Engineer: A tryptophan on one of the target's strands lies against the binder's second helix, while the binder's first strand pairs with target strands on both sides. The target is a Deinococcus transposase, possibly just one domain, and the binder is a 70-residue minibinder.

Target sequence: DWIHTYNSVYGVHLVVLYMCCGPLRLPWAFQVWRGKGTATPAQLALKLLRTVPATLLKAKRTPRLHADGGFDSAEFIHGVLATGLDIVVGVRCTRKLEDGRRIQDVHTRGELVKPRGLHQRMCVSWVWLYRNAEPEQRFVMSNLDLGGTYLARVGKRRWRIEAFFKTIK

Starting binder: EEKVFYAAFISIDKKGNIIYPGGPRISKSEAKEIVFNFKKRLKKRKDKIDPKIFKELLKNLKKLERLIER

Here is the predicted structure of the unmutated complex.
């Protein structure tokens, strides 16, 4: 059954792989997520990514994949990197680092850290989002050493589906 | 040309609204406009896209449109 409740939304839940290539800005593919106990959103996203022809993945500049913090698993990150893409991904503030800290304990924008379970170091930064004048810190990381300010800006623009559809047009 | 991919999790409620964590809700009418614009952009590029890929992209956009129109 396609319709169920998740995160207080009763409806259909989708994983979307979206592509920008010059003026072409389109969803590549969608997959319905059927809920707990089925393939995870990360697994569905990797499945969709494997359907992209190699000619679309190859470029003079390595393409990047962007995703929100729901996709911060080692399985997803390693799977994306294995396709030859670079990644920019939201990360949960409680994620543990090999040095004993958590992501939330990183106080230098652009610091390279090694999250537990990952094969590579990641550049970390954050953005501040405000709801009813209350700040909320949202962390972002990348396998690329992008610098903290730039990483924050890229992460902020790339996380929101509304901004993606409206501002990229 | 720079190539960028996005992986996202979204929901479509019974009213056709697009909902995603931490973002503003996209109304059914806005969602329909977005899909219309995607179809328009795709058709404008028909001659430059492999026909098999074009057909698959159009098929997926029509599926999304149907999910919104419920």
């Amino acid at each position: 059954d396609w319709i169920h409740t998740y995160n207080s939304v009763y409806g259909v839940h989708l994983v979307v792989l979206y592509m920008c290539c010059g003026p072409l800005r389109l969803p590549w593919a969608f997959q319905v997520w059927r809920g707990k106990g089925t393939a995870t959103p990360a697994q569905l996203a990797l499945k969709l990514l494997r359907t992209v022809p190699a000619t679309l993945l190859k470029a003079k500049r390595t393409p990047r994949l962007h995703a929100d913090g729901g996709f911060d698993s080692a399985e997803f990150i390693h799977g994306v990197l294995a396709t030859g893409l670079d990644i920019v991904v939201g990360v949960r503030c409680t994620r543990k680092l090999e040095d004993g800290r958590r992501i939330q304990d990183v106080h230098t924008r652009g610091e390279l850290v090694k999250p537990r379970g990952l094969h590579q170091r990641m550049c970390v930064s954050w953005v501040w989002l405000y709801r009813n004048a209350e700040p909320e810190q949202r962390f972002v990381m990348s396998n690329l050493d992008l610098g903290g300010t730039y990483l924050a800006r890229v992460g902020k623009r790339r996380w929101r589906i509304e901004a993606f559809f409206k501002t990229i047009k | 040309e720079e190539k960028v991919f996005y992986a996202a999790f979204i929901s479509i409620d019974k009213k056709g609204n697009i909902i995603y964590p931490g973002g503003p809700r996209i109304s059914k009418s806005e969602a329909k406009e977005i899909v219309f614009n995607f179809k328009k952009r795709l058709k404008k590029r028909k001659d430059k896209i492999d026909p098999k890929i074009f057909k698959e992209l159009l098929k997926n956009l029509k599926k999304l449109e149907r999910l919104i129109e419920r």

Analyst: Every structure and outcome here is a computed prediction, with no assay behind it. Each mutant is compared with the working design, the best so far.

Engineer: Would A7W, in the first strand, make the binder better?

Analyst: Probably not; it looks far worse. A7 pairs its backbone with target H66 and touches F71. With tryptophan, no reliable complex emerges, suggesting there is too little room for a bulky ring.

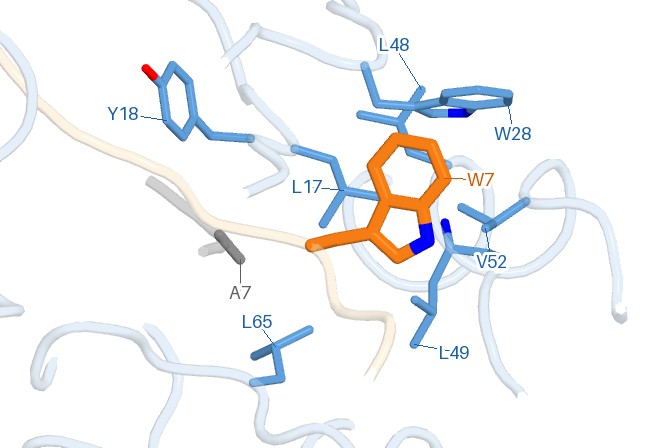
A7W overlaid on the earlier pose near target L17, Y18 and L65, with the old side chain gray, the new orange and target residues blue. The close-ups each come from a single predicted structure, whose polar contacts are dashed; some don't hold up in repeat predictions, and the text doesn't count them.

Engineer: Does F9V/D13S strengthen or weaken the complex?

Analyst: It is predicted to weaken it. In the first strand, F9 rests against target Y6, H13, W33 and P41. Valine gains F71 but loses H13 and W33, while position 13 stays marginal. The missing ring is a plausible cause, though the mutations aren't separated.

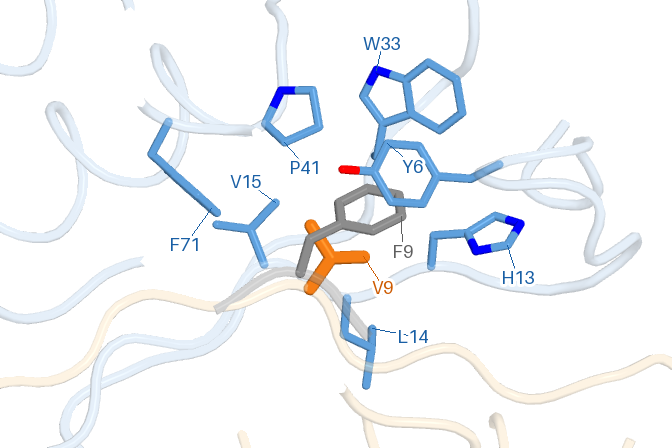
F9V with target Y6, H13, W33, P41 and F71.

Engineer: Tell me whether P24Y, in the third strand, leaves binding better or worse.

Analyst: Far better, by prediction, so it becomes the working design. Proline touches target E162, whereas tyrosine finds no consistent partner. Elsewhere, binder K3 gains target A59, binder F5 gains C21, and binder R41 hydrogen-bonds to the R25 backbone. The benefit may be indirect, since proline lacks the backbone NH that strands use for pairing.

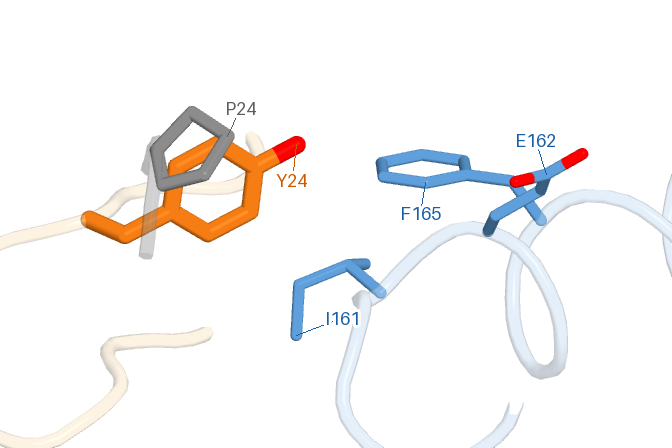
P24Y with target I161, E162 and F165.

Engineer: Would F9L/Y20T improve on that?

Analyst: Probably not; it looks worse. Leucine gains target L14 and V15 but loses P41 and F71. In the second strand, T20 trades tyrosine's contact with target I161 for a hydrogen bond to E162. Either lost ring could be responsible.

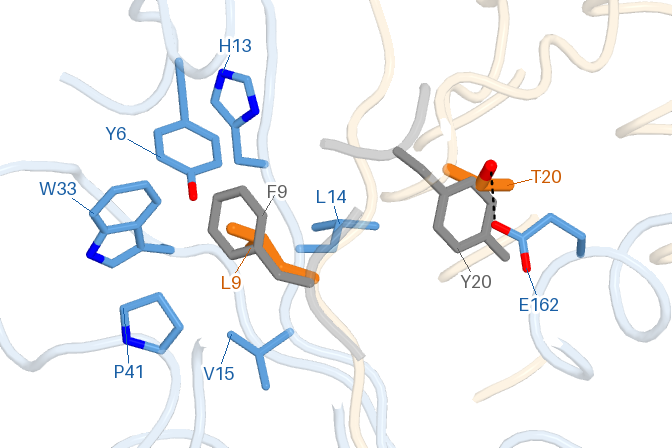
F9L/Y20T with target Y6, H13, L14, V15, W33, P41 and E162.

Engineer: Does F9H strengthen or weaken the complex?

Analyst: Neither, as modelled, so F9 stays. Histidine loses target H13 but keeps Y6, W33, P41 and F71. A flat ring of similar reach seems sufficient in this aromatic pocket, even a more polar one.

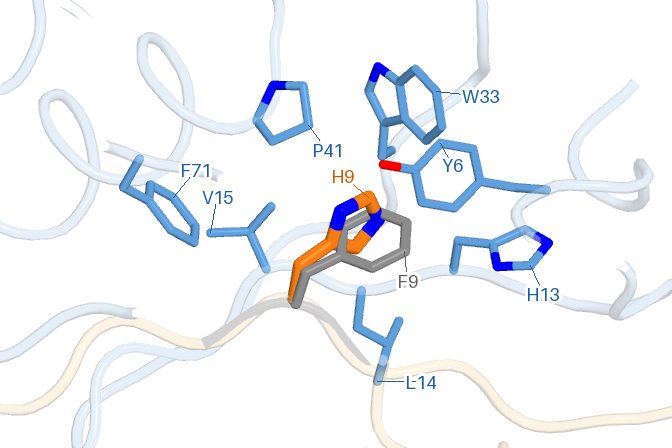
F9H with target Y6, H13, W33, P41 and F71.

Engineer: Is binding better or worse with I10V, next along the strand?

Analyst: It is expected to be far worse. Valine keeps the backbone pairing and packing with target L14 but no longer reaches V16. The contacts gained with P24Y also disappear. Isoleucine's extra carbon may help seat the strand.

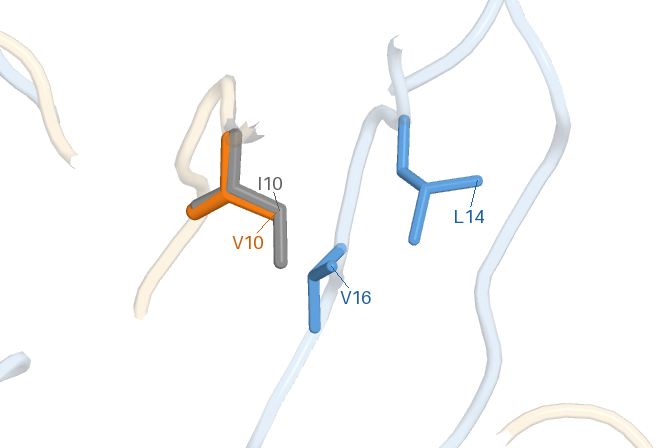
I10V with target L14 and V16.

Engineer: Would L64V, in the second helix, make the binder better?

Analyst: Probably not; it looks far worse. Binder L64 lies against target F30, and the mutant has no dependable docked position. Valine branches next to the backbone, which helices tolerate less well, and that may unsettle this one.

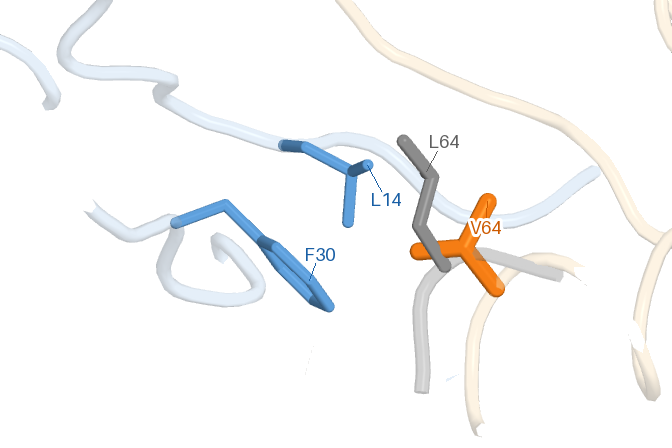
L64V overlaid on the earlier pose, with target L14 and F30.

Engineer: Does L57V, in the same helix, strengthen or weaken the complex?

Analyst: The prediction is that it weakens it. Binder L57 touches target M19 and that tryptophan, W28. Valine keeps W28 and picks up L26 and P27, but loses M19. Leucine's longer reach probably suits this hydrophobic patch better.

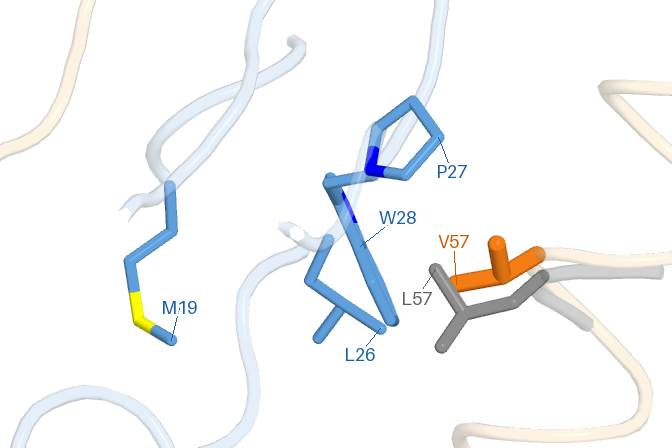
L57V with target M19, L26, P27 and W28.

Engineer: Tell me whether F5N/I34L leaves binding better or worse.

Analyst: Far worse, computationally, with no trustworthy arrangement of the complex. In the first strand, F5 nestles among target L17, M19, C21, V52, L57 and L65, while I34 in the first helix only grazes F164. A small polar amide in that greasy pocket is the likelier culprit, though it isn't tested alone.

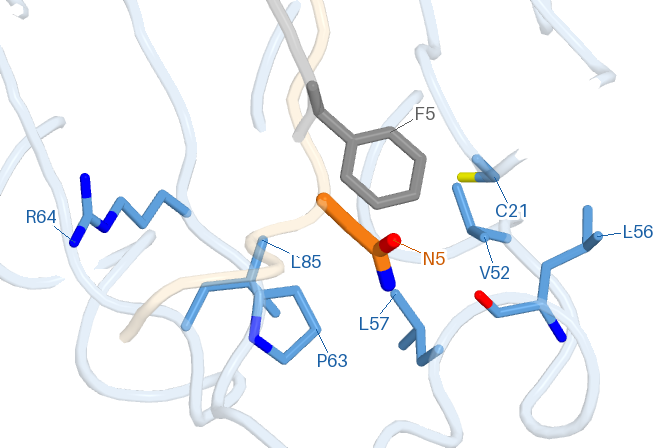
F5N overlaid on the earlier pose, with target C21, V52, L57 and P63.

Engineer: Would I53W/L61I, both in the second helix, help?

Analyst: Probably not; it looks far worse. Tryptophan adds target W28 and L56 to the existing P53 contact, and position 61 still touches P27. Yet the contacts gained with P24Y vanish. Extra bulk or the new branching could shift the helix.

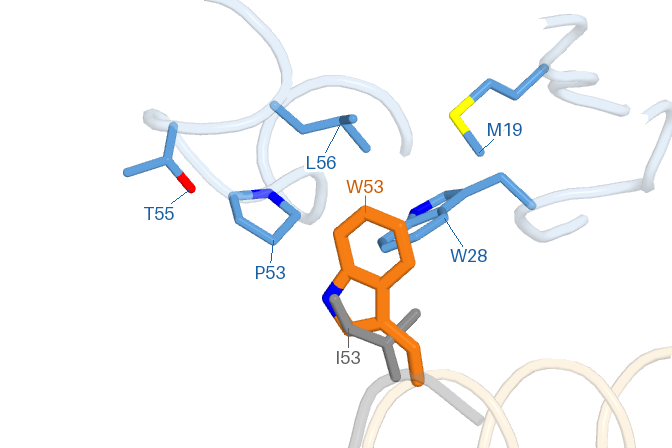
I53W with target W28, P53 and L56.

Engineer: Does R41I/I53V strengthen or weaken the complex?

Analyst: It is predicted to weaken it greatly. In the first helix, R41 loses its hydrogen bond to the target R25 backbone, and isoleucine merely brushes I168. V53 swaps target P53 for W28, and binder K3 loses its backbone pairing with R64. F9H loses the R25 bond harmlessly, so that alone is an unlikely explanation.

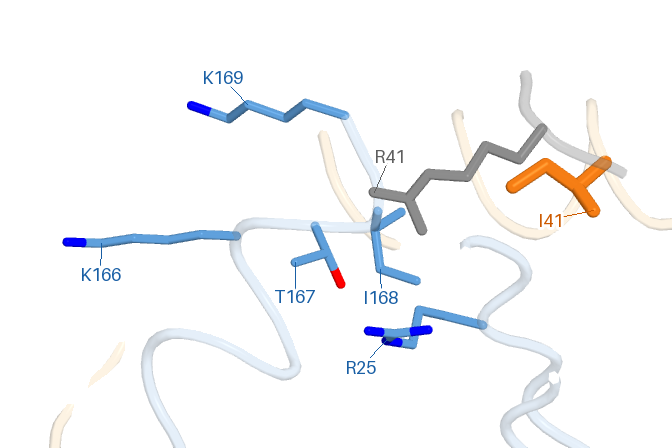
R41I with target R25 and I168.

Engineer: Does D13E, at the first strand's end, leave binding better or worse?

Analyst: Far worse, in the prediction. Aspartate skims target V9, Y10 and G11, and glutamate skims only the last two, which hardly explains the drop. Perhaps the longer side chain disturbs the adjoining binder turn.

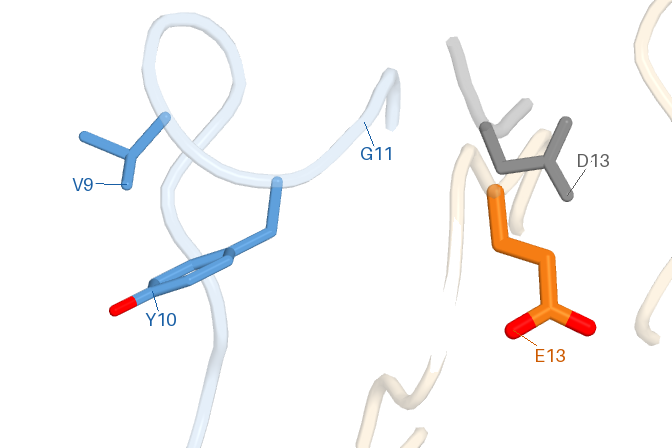
D13E with target V9, Y10 and G11.

Engineer: Would V4W/Y24I make the binder better?

Analyst: Probably not; it looks worse. In the first strand, W4 keeps valine's contact with target H66 and adds packing on C20 and F164, while I24 touches E162. However, binder K3 loses hydrogen bonds to target L56 and R64. The large ring may displace the strand's start, or losing Y24 may be the cost.

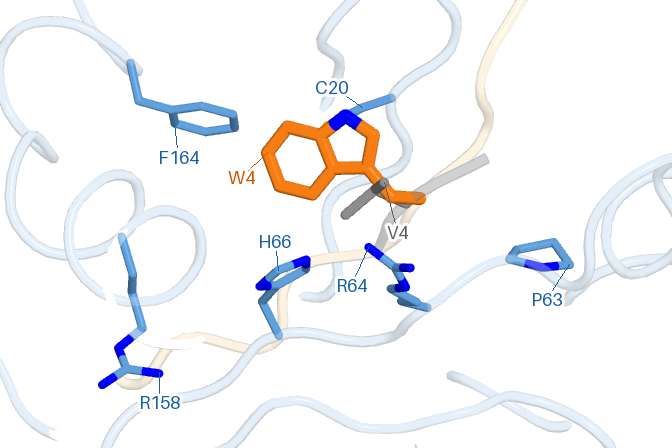
V4W with target C20, R64, H66 and F164.

Engineer: Does L64I strengthen or weaken the complex?

Analyst: It weakens the modelled complex sharply. Isoleucine still touches target F30, but the contacts gained with P24Y go. It matches leucine in size and branches like valine, so both mutations here suggest that shape matters.

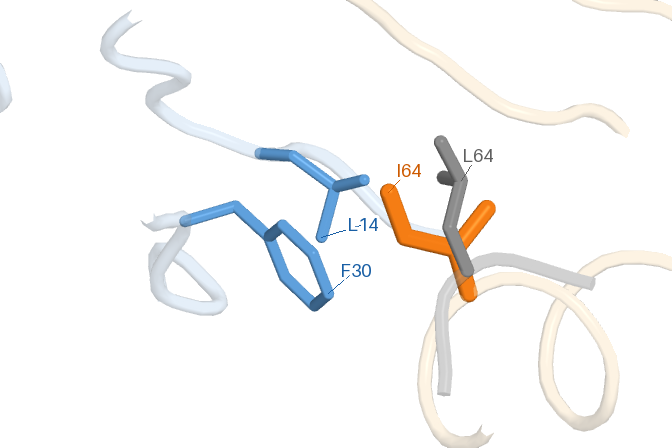
L64I with target L14 and F30.

Engineer: Tell me whether F5Y/F9Y leaves binding better or worse.

Analyst: Far worse, by prediction. Y5 hydrogen-bonds to the target L56 backbone and gains P63 but loses C21. Y9 hydrogen-bonds to target H13 but loses F71. Those bonds may not repay burying hydroxyls in largely nonpolar pockets, though neither mutation is isolated.

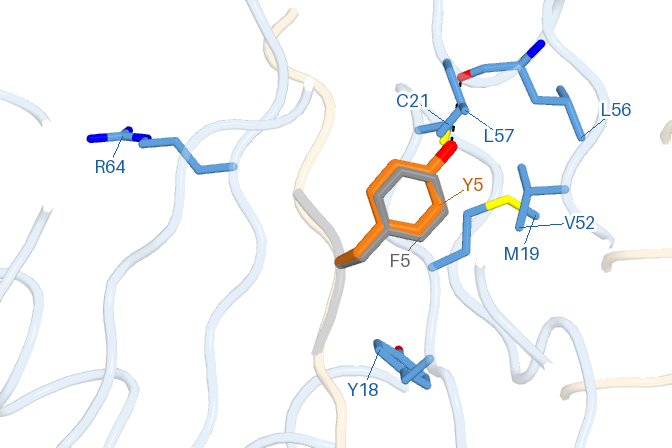
F5Y with target M19, C21, V52, L56 and L57.

Engineer: Would V4D/I34M make the binder better?

Analyst: Probably, yes, and this becomes the working design. D4 keeps the backbone pairing with target C20, and adds a salt bridge to R61 and a hydrogen bond to H66. Binder E2 and K3 also engage R61, while M34 only grazes F165. An acid suiting this basic patch is the natural inference, but methionine may contribute.

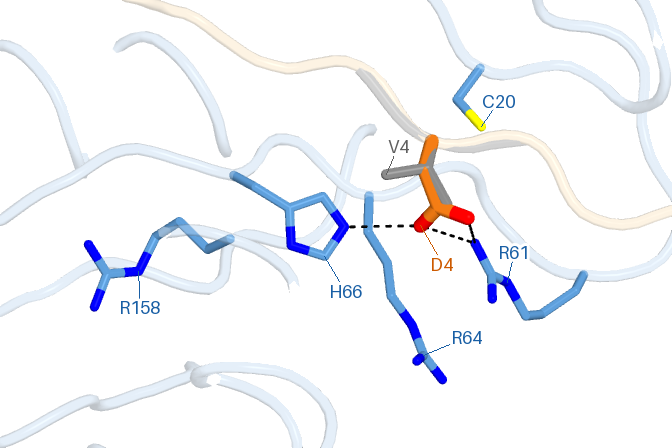
V4D with target C20, R61, R64 and H66.

Engineer: Does F5Y/L57Y strengthen or weaken that complex?

Analyst: It is expected to weaken it greatly. Y5 again bonds to the target L56 backbone and loses C21. Binder Y57 leaves target M19 and W28 for P27 and A29. Both mutants carrying F5Y fare badly, casting suspicion on its hydroxyl, but each includes another mutation.

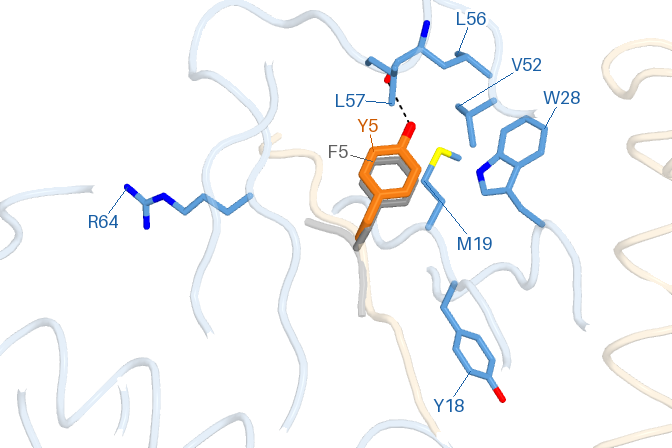
F5Y with target M19, V52, L56 and L57.

Engineer: Is binding better or worse with Y6I, in the first strand?

Analyst: Neither; predicted binding looks about equal, so binder Y6 stays. Isoleucine keeps the backbone pairing with target Y18 and contacts with R158 and I161. It trades H66 for packing on Y18, F164 and F165, suggesting that an aromatic ring is optional here.

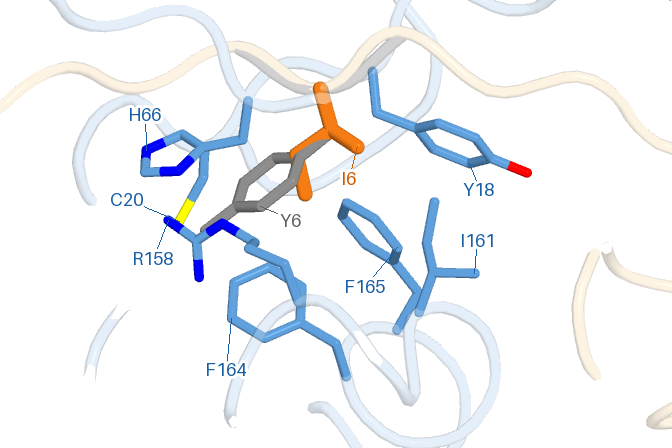
Y6I with target Y18, H66, R158, I161, F164 and F165.

Engineer: Which design comes out best overall?

Analyst: The one carrying V4D/P24Y/I34M. It is predicted to bind far better than the start, with a confidently modelled interface in which Y24 does touch target E162.

Final binder: EEKDFYAAFISIDKKGNIIYPGGYRISKSEAKEMVFNFKKRLKKRKDKIDPKIFKELLKNLKKLERLIER

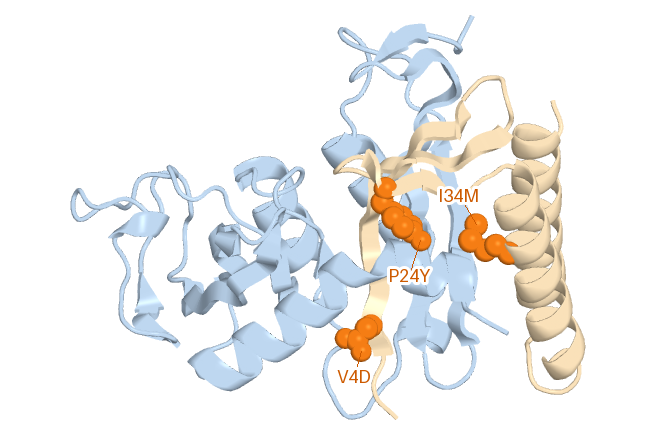
The final complex, with the target pale blue, the binder pale orange and side chains that differ from the start as orange spheres.

Engineer: So what does this target want from a binder?

Analyst: The predictions favor a strand, binder positions 3 to 12, whose backbone pairs with target V12 to C20 on one side and R64 and H66 on the other. Along it, they favor an acid at 4 near target R61, phenylalanine at 5, a small residue at 7, phenylalanine or histidine at 9, isoleucine at 10 and aspartate at 13. Position 6 accepts tyrosine or isoleucine, and 24 prefers tyrosine to proline. In the second helix, leucines at 57 and 64 suit target M19, W28 and F30.

The predictions argue against bulk at 7, shortening 10, and branching next to the backbone at 57 or 64. Polar groups at 5 also look costly, although that evidence, like the case for the acid at 4, comes from paired mutations.